# Antibody variants against Bacteroides NusG

How does an antibody grip a surface where oily side chains lie beside charged ones and exposed backbone? Covering a nonpolar group is usually favorable, but a polar group stripped of water needs a new partner. This site on the Bacteroides antitermination protein NusG poses that problem.

Target sequence: MTSQDIKKQLKEPHFWNIVLTGQHAEPRTKAMLEAKGIITWLPLAPVRRQWGRILKEIHTPVIPRCVFVYISNEERNTLQKSYRLLQPEVILQELPDRCNQNK

Starting antibody Fv: VH: EVQLVESGGGLVQPGRSLRLSCTASGFILHIFAMSWVRQAPGKGLEWVAEIRNTVDIIHTEYAESVKGRFTISRDDSKSIVYLQMNSLRTEDTALYYCTRHLLMLAFSHRLSTSGMSVWGKGTTVTVSS VL: DIQMTQSPSSVSASVGDRVTITCRASQSISSYLNWYQQKPGKAPKLLIYAANKLQSGVPSRFSGSGSGTDFTLTISSLQPEDFASYFCQQYYSNTLTFGGGTKVEME

This is the structural model for those sequences.
């Protein structure tokens, strides 16, 4: 292992991508990616839904079928084998009410 | 190759109806906010309507000038956005653009509609007696 | 609705000039402002989002500044392809509004 190999590993640039999931699979997909050491972000917002006679507050993905990942090119190449990835045009204007709940 | 193609424009008399279509290709329609923007001949831009899906709820918004007369909708399975225009007036005469917004993570309702980064070529609506 | 007032309505300029266009909102819109360029016969093109962030593929001679009610688009050195109309647009409200436009034309 050369000193250039070490510098490459320590300073590799990361980029936001989107992992497309199945409908309602976003939390499970987030957990699976985090188990692989991937930096993830799944923005959720509270939505009140009627469930029988009960009005229930459910934390729902702000954008369906999307888990955001902050990944290197090496990680991207690996993830592309198992997931469909999109490069986002996402712009973060302000912190969401619930986006930082696990950070 | 992201593309938006508008159709359904034409010449109609005041009080009549038209339905515009916007066929989207190269992207997954239901994860983006979509708008209609119009431009009267020789005039500036006027936003007309927006449709988006956030937190599994379809949200629509309308300019005051068209509220109650126009309805925006979409069919995600066909990748089409519609603008139903009822009770047309001469001041509705314009070139109508279909637009796709940037994928903006807006956690407040005020931030749902960032910049419109993809535009079609437009379809012309002329309302005249 | 939030009214957007653009000035000037037109400006005559030469290649190489610094051009400044202003936009004023009727209430604070924080930094929720976009700038668009429109050439004759073409659809508008997004230049600036979030008041000061450059859209992909837009030349660095374009810059945006401001927050609250007063905003500025600057073209540091006008090029021949920059003769066009420019529109600001707020997205603070759920009902979007454009400024009236500024036409930049050759002197």
């Amino acid at each position: 292992m050369t000193s250039q190999d070490i510098k490459k590993q320590l300073k590799e640039p990361h980029f936001w991508n989107i992992v497309l999931t199945g409908q309602h699979a976003e939390p499970r997909t987030k957990a699976m990616l985090e188990a692989k050491g991937i930096i993830t972000w799944l923005p959720l917002a509270p939505v009140r839904r009627q469930w029988g006679r009960i009005l229930k507050e459910i934390h729902t993905p702000v954008i369906p079928r999307c888990v955001f990942v902050y990944i290197s090119n090496e990680e991207r190449n690996t993830l592309q084998k198992s997931y469909r990835l999109l490069q986002p045009e996402v712009i973060l204007q302000e912190l969401p009410d619930r986006c930082n709940q696990n950070k | 190759e992201v593309q938006l193609v508008e159709s359904g424009g034409g010449l109609v008399q005041p009080g009549r109806s038209l339905r515009l279509s916007c066929t989207a290709s190269g992207f997954i329609l239901h994860i983006f906010a979509m708008s209609w923007v119009r431009q009267a001949p020789g005039k500036g831009l006027e936003w007309v309507a927006e449709i988006r899906n956030t937190v599994d709820i379809i949200h629509t918004e309308y300019a005051e000038s068209v509220k109650g007369r126009f309805t925006i909708s979409r069919d995600d399975s066909k990748s089409i956005v519609y603008l139903q225009m009822n009770s047309l007036r001469t001041e509705d005469t314009a070139l109508y653009y279909c637009t796709r917004h940037l994928l903006m993570l807006a956690f407040s309702h005020r931030l749902s509609t960032s910049g419109m980064s993809v535009w079609g070529k437009g379809t012309t609506v002329t309302v005249s007696s | 609705d939030i009214q957007m007032t653009q000035s000037p309505s037109s400006v005559s300029a030469s290649v190489g000039d610094r051009v400044t266009i202003t936009c004023r909102a009727s209430q604070s819109i924080s930094s929720y402002l976009n700038w668009y360029q429109q050439k004759p016969g073409k659809a508008p093109k997004l230049l600036i989002y979030a008041a000061n962030k450059l859209q992909s593929g837009v030349p660095s001679r374009f810059s945006g500044s401001g927050s609250g009610t007063d905003f500025t688009l600057t073209i540091s050195s006008l090029q021949p392809e920059d003769f066009a109309s420019y529109f600001c647009q707020q997205y603070y409200s759920n009902t979007l509004t454009f400024g009236g436009g500024t036409k930049v034309e050759m002197e």

The structures and effects described here are all model predictions, untested by experiment. Residues are numbered sequentially along each chain, and each trial mutates the best design so far, called the reference.

Trial 1. Problem: Heavy-chain L103, in CDR-H3, rests on target I63 and V90. Is binding impaired by L103->H? Solution: Yes, it is predicted to be impaired. No reliable pose emerges, plausibly because a polar ring suits these aliphatic neighbors poorly.

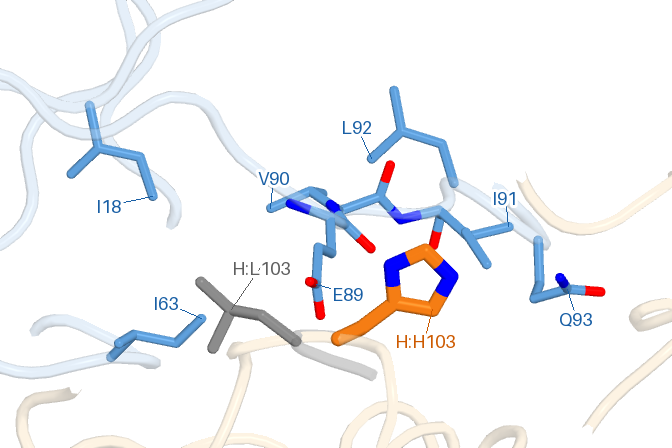
Heavy-chain L103->H is overlaid near target I63 and V90, with the old side chain gray, the new one orange and target residues blue. These views use one predicted model apiece and draw its polar contacts as dashes; the text follows the consensus of the predictions, so the two can differ.

Trial 2. Problem: Heavy-chain V55 (CDR-H2) touches target V47 and T60 and pairs backbones with V62, while heavy-chain R100 (CDR-H3) forms a salt bridge with target E89. Judge V55->N with R100->K: does binding drop? Solution: Yes, predicted binding drops. The pose is uncertain, and either added polarity or the shorter cation could be responsible.

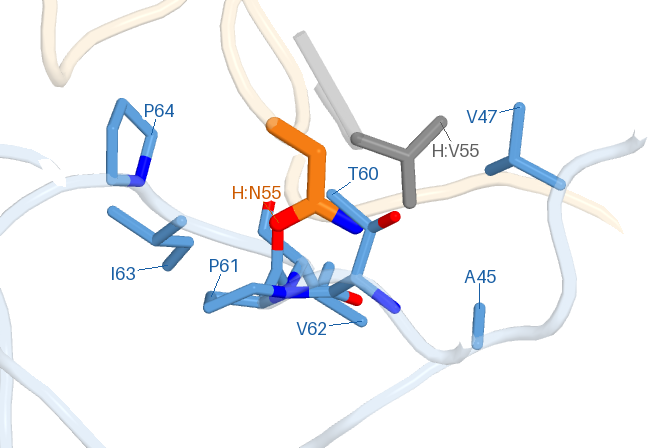
Heavy-chain V55->N is overlaid near target V47, T60 and V62.

Trial 3. Problem: Heavy-chain L105 (CDR-H3) nestles among target W41, P43, I63, F68 and V90. How does L105->E alter the interaction? Solution: The computed interaction is diminished. No dependable complex forms, probably because burying a charge among hydrophobic residues is costly.

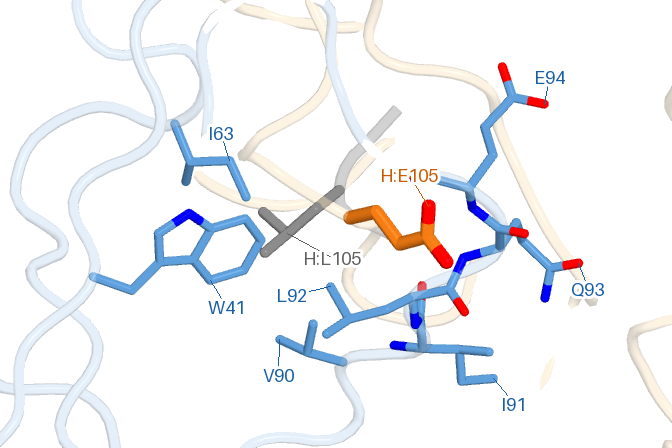
Heavy-chain L105->E is overlaid near target W41, I63 and V90.

Trial 4. Problem: Heavy-chain L111 (CDR-H3) has no lasting target contact. Is this binder improved by L111->M? Solution: It appears not; predicted binding is about the same. Methionine also finds no steady partner, and hydrogen bonds gained elsewhere, to target I91 and E89, bring no evident benefit. Leucine stays.

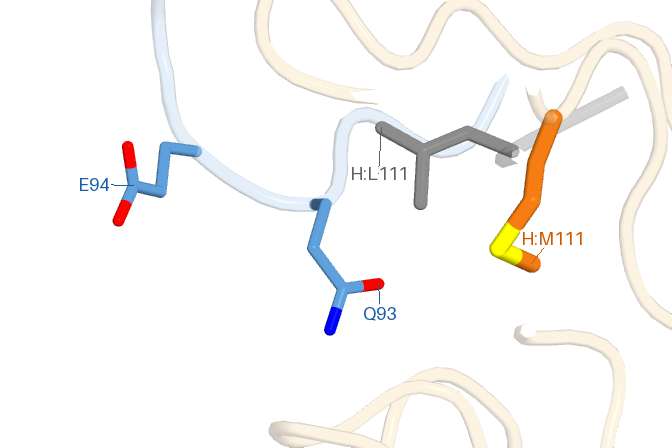
Heavy-chain L111->M appears with target Q93 and E94.

Trial 5. Problem: Heavy-chain V55 lies against target V47 and T60. Does V55->E compromise recognition? Solution: No, modelled recognition is essentially unaffected, and the reference stands. Glutamate keeps those contacts and the backbone bond to target V62, adding A45, while the pose shifts and heavy-chain T54 loses its hydrogen bond. Backbone pairing may explain the tolerance.

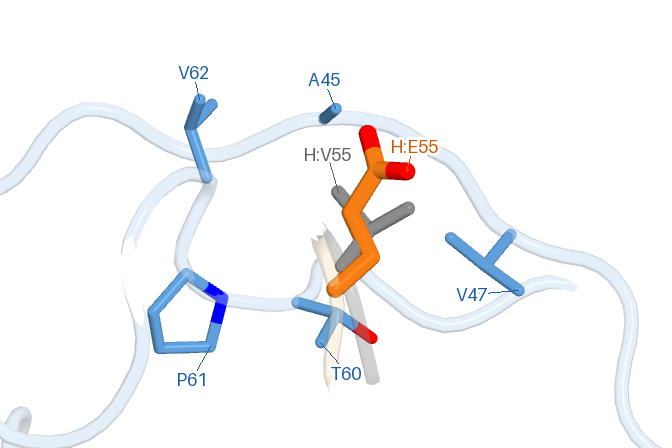
Heavy-chain V55->E appears with target A45, V47 and T60.

Trial 6. Problem: Heavy-chain I31 (CDR-H1) touches target C66; heavy-chain D56 (CDR-H2) meets target T60 and hydrogen-bonds to Q23. How should I31->Y with D56->L rank? Solution: Below the reference in predicted binding. Its placement is unclear; tyrosine may crowd the interface, or leucine may suit its polar surroundings poorly.

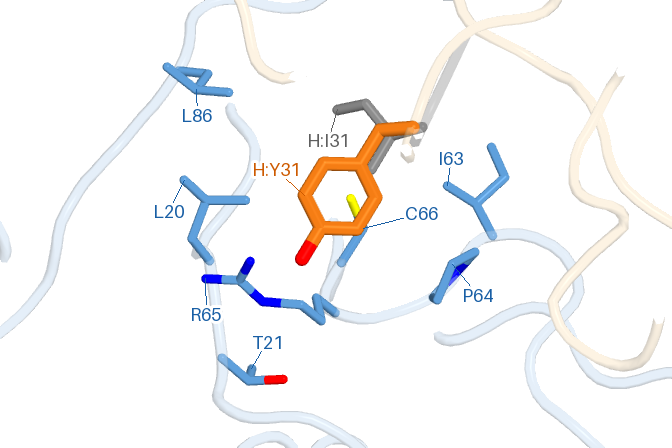
Heavy-chain I31->Y is overlaid near target L20, I63 and C66.

Trial 7. Problem: Heavy-chain T54 (CDR-H2) hydrogen-bonds to target V62's backbone, and heavy-chain L103 covers target I63 and V90. Is binding impaired by T54->F with L103->N? Solution: Yes, in the prediction. No clear pose results. Phenylalanine lacks threonine's hydroxyl and asparagine is polar, so either could contribute.

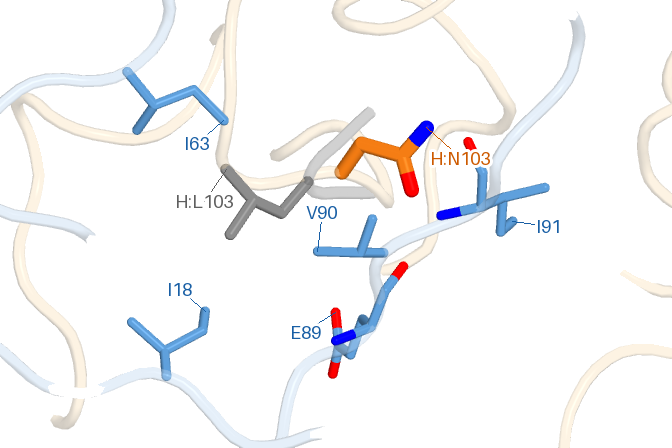
Heavy-chain L103->N is overlaid near target I63 and V90.

Trial 8. Problem: Heavy-chain A106 (CDR-H3) lacks a steady contact, while light-chain Y91 (CDR-L3) hydrogen-bonds to target Q93. Judge A106->I with Y91->A: does binding drop? Solution: Yes, it is expected to drop. The geometry is unresolved, leaving both added bulk and the missing tyrosine as possible causes.

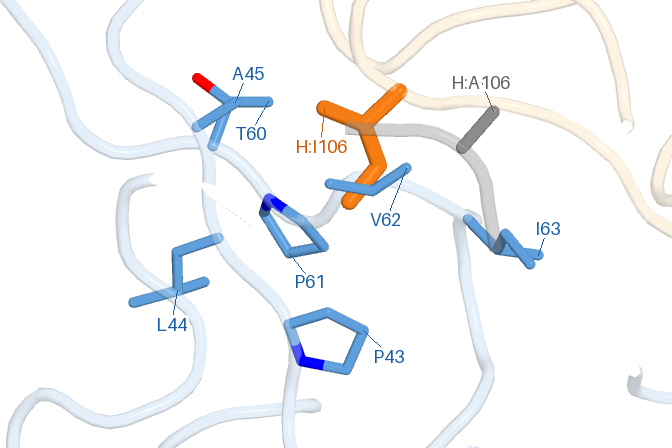
Heavy-chain A106->I is overlaid near target P43, V62 and I63.

Trial 9. Problem: Heavy-chain V55 contacts target V47 and T60, and heavy-chain L103 contacts target I63 and V90. How does V55->I with L103->N alter the interaction? Solution: The predicted interaction is diminished, with no trustworthy pose. Isoleucine is a conservative replacement, so trial 1 makes the loss of leucine the likelier cause.

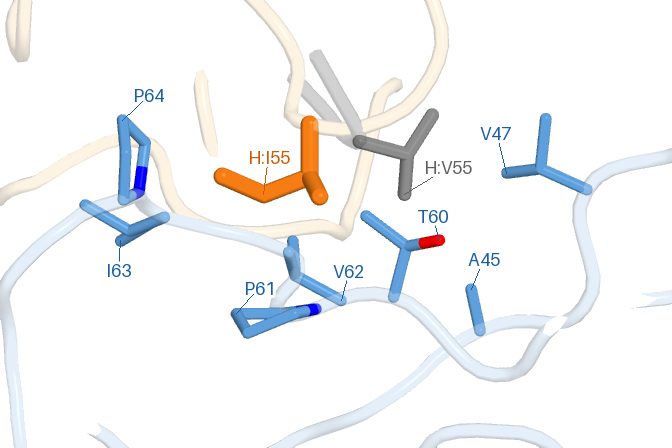
Heavy-chain V55->I is overlaid near target V47 and T60.

Trial 10. Problem: Heavy-chain H30 (CDR-H1) leans on target P64, and light-chain framework Y49 on target I91. Is this binder improved by H30->K with Y49->M? Solution: It appears not; computed binding worsens. The pose is doubtful, but both mutations replace flat rings with flexible chains, which may fit less snugly.

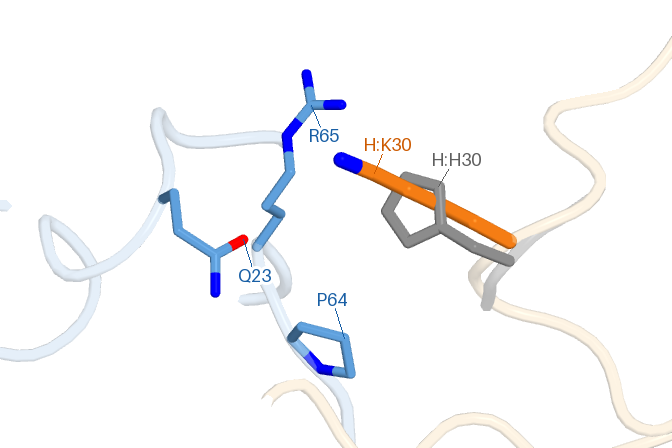
Heavy-chain H30->K is overlaid near target P64 and R65.

Trial 11. Problem: Heavy-chain I28 (CDR-H1) touches target L20. Does I28->V compromise recognition? Solution: No, predicted recognition improves, and this becomes the reference. Valine meets target L86 instead. Heavy-chain L103 pairs backbones with target I91, and heavy-chain H109 reaches target W41 and P43. The E89 salt bridge, the Q23 hydrogen bond and one I63 contact on the target are lost. The smaller side chain may let the antibody settle differently.

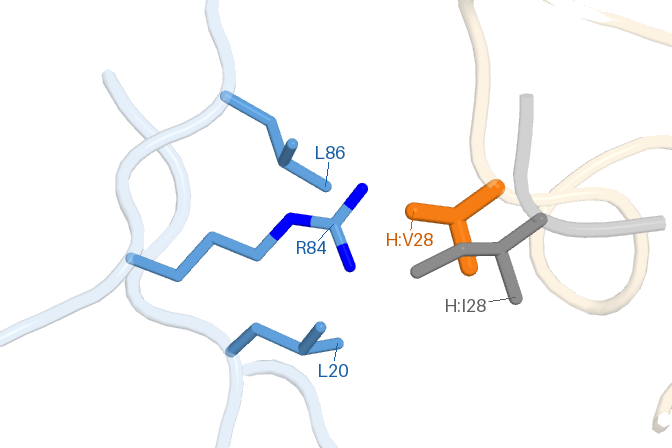
Heavy-chain I28->V appears with target L20, R84 and L86.

Trial 12. Problem: Heavy-chain H30 now touches target P64 and R65 and hydrogen-bonds to P64's backbone; light-chain Y91 has no stable contact. How should H30->P with Y91->F rank? Solution: Far below the reference in predicted binding. No convincing pose emerges. Proline cannot donate that hydrogen bond and may distort the loop, though its effect is not isolated.

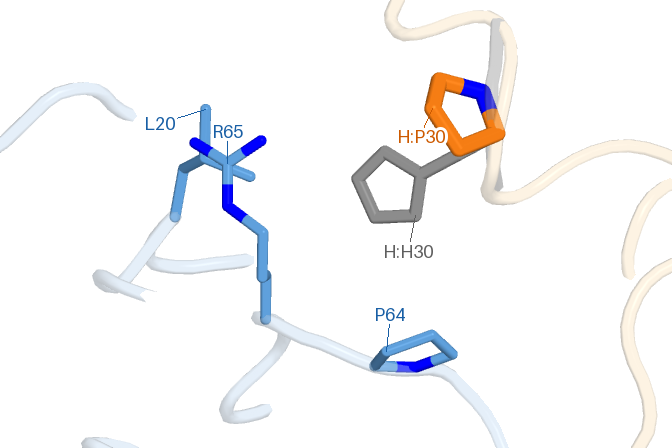
Heavy-chain H30->P is overlaid near target P64 and R65.

Trial 13. Problem: Heavy-chain R52 (CDR-H2) makes no persistent contact, while heavy-chain L102 (CDR-H3) lies against target E89 and I91. Is binding impaired by R52->Y with L102->V? Solution: Yes, predicted binding is greatly impaired. The arrangement is uncertain; valine may fall short of the target, or tyrosine may disturb neighboring loops.

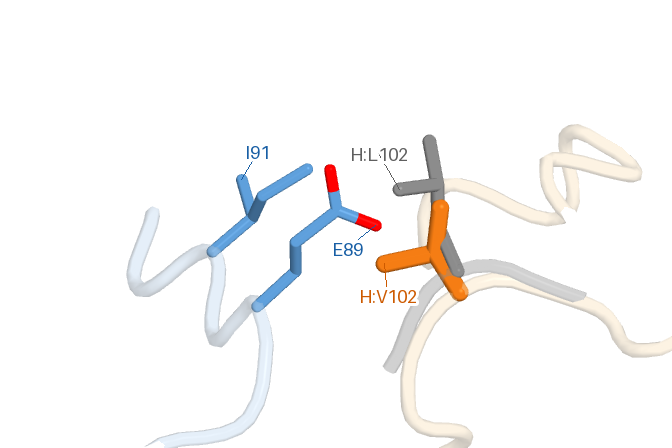
Heavy-chain L102->V is overlaid near target E89 and I91.

Trial 14. Problem: In CDR-H3, heavy-chain H101 lacks steady contacts, while heavy-chain H109 touches target W41 and P43 and hydrogen-bonds to L44's backbone. Judge H101->M with H109->S: does binding drop? Solution: No, predicted binding climbs, and both mutations carry forward. Serine keeps only P43, and methionine has no steady target partner. The salt bridge to target E89 returns and heavy-chain V55 pairs backbones with target P61, while some other contacts lapse. Either mutation may help by reshaping the loop.

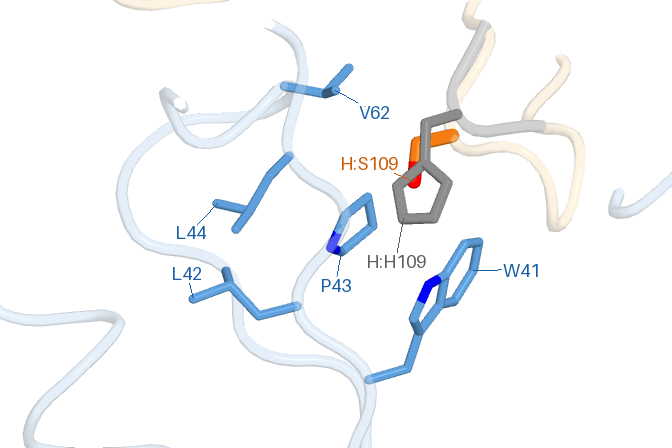
Heavy-chain H109->S appears with target W41, P43 and L44.

Trial 15. Problem: Heavy-chain R100 supplies that salt bridge to target E89. How does R100->N alter the interaction? Solution: The modelled interaction is sharply diminished, leaving no reliable pose. Asparagine is short and neutral, suggesting that arginine's charge, reach or both matter here.

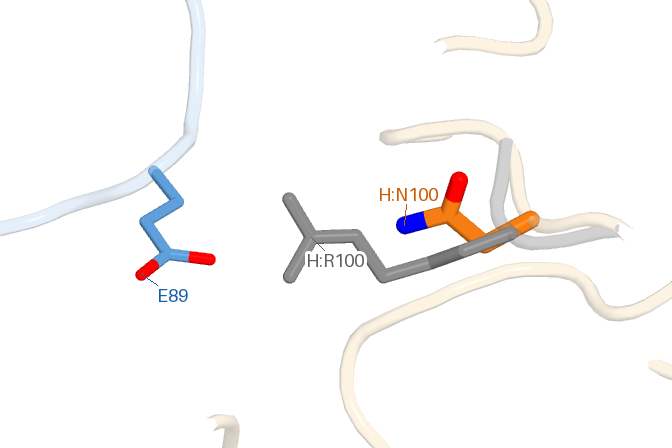
Heavy-chain R100->N is overlaid near target E89.

Trial 16. Problem: Heavy-chain F32 (CDR-H1) touches target E89; light-chain Y32 (CDR-L1) meets target P96 and R98 and hydrogen-bonds to P96's backbone. Is this binder improved by heavy-chain F32->V with light-chain Y32->A? Solution: It appears not; predicted binding worsens. Valine still reaches E89 but alanine loses tyrosine's contacts, making the light-chain mutation the likelier cause.

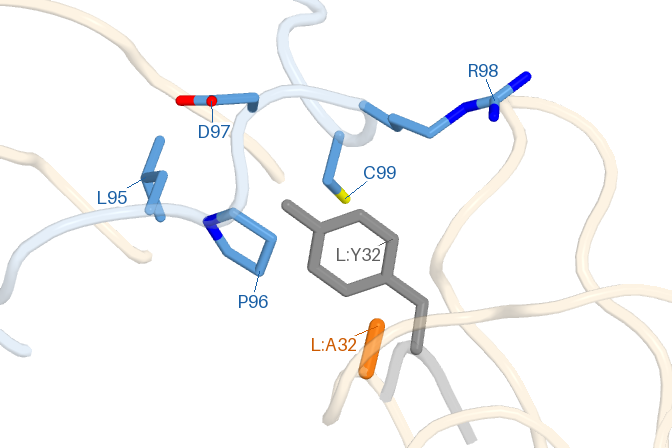
Light-chain Y32->A appears with target P96 and R98.

Trial 17. Problem: Heavy-chain R52 grazes target N102, and heavy-chain R110 (CDR-H3) forms a salt bridge with target D97. Does R52->Y with R110->S compromise recognition? Solution: Yes, predicted recognition is severely compromised, with no settled pose. Losing the bridge could explain it, but R52->Y also features in trial 13's large decline.

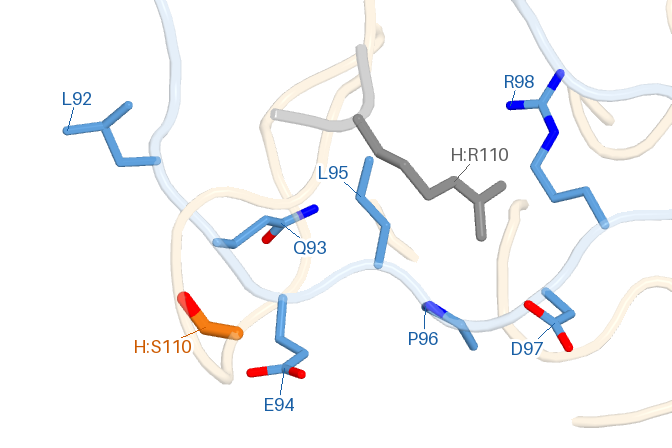
Heavy-chain R110->S is overlaid near target E94 and D97.

Trial 18. Problem: Heavy-chain F32 rests on target E89, while heavy-chain D56 touches target T60 and again hydrogen-bonds to Q23. How should F32->Y with D56->G rank? Solution: Above the reference in predicted binding, so both are kept. Tyrosine retains the contact and adds a hydrogen bond to E89's backbone; glycine only brushes target P64. Heavy-chain L102 and S117 also engage E89, although some contacts elsewhere disappear. The new hydroxyl, glycine's flexibility or both may help.

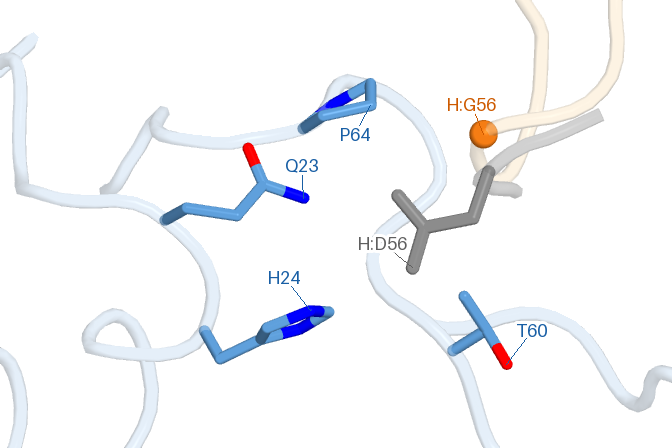
Heavy-chain D56->G appears with target Q23, T60 and P64.

The best design is that of trial 18, which carries heavy-chain I28->V, F32->Y, D56->G, H101->M and H109->S and ranks far above the start in predicted binding.

Final sequence: VH: EVQLVESGGGLVQPGRSLRLSCTASGFVLHIYAMSWVRQAPGKGLEWVAEIRNTVGIIHTEYAESVKGRFTISRDDSKSIVYLQMNSLRTEDTALYYCTRMLLMLAFSSRLSTSGMSVWGKGTTVTVSS VL: DIQMTQSPSSVSASVGDRVTITCRASQSISSYLNWYQQKPGKAPKLLIYAANKLQSGVPSRFSGSGSGTDFTLTISSLQPEDFASYFCQQYYSNTLTFGGGTKVEME

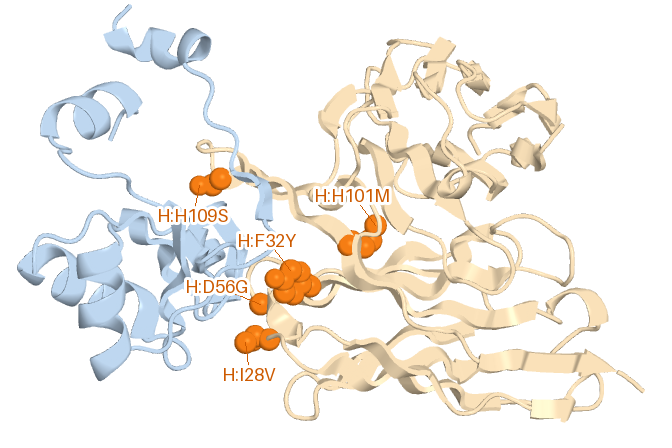
The final complex shows the target in pale blue, the binder in pale orange and side chains that differ from the start as orange spheres.

What does this target want? The predictions favor a hydrophobic CDR-H3. Heavy-chain L103 and L105 cover target V90 and pair with the backbone at I91, with L105 also reaching target W41, F68 and L92. Heavy-chain L102, M104 and F107 extend this nonpolar surface. Beside it, target E89 is best served by a salt bridge from heavy-chain R100, joined in the final model by hydrogen bonds from heavy-chain Y32 and S117 and light-chain Q55.

Around that center, the predictions favor a compact valine at heavy-chain position 28, facing target L86. The best design also keeps heavy-chain H30 against target P64 and light-chain Y49 against target I91. Heavy-chain position 55 pairs backbones with target V62 using either valine or glutamate.

The clearest things to avoid are polar or charged replacements for heavy-chain L103 and L105 and a short, neutral residue in place of heavy-chain R100. Replacing heavy-chain H30, R52, L102 or R110, or the light-chain tyrosines, also looks risky, though that evidence comes only from paired mutations.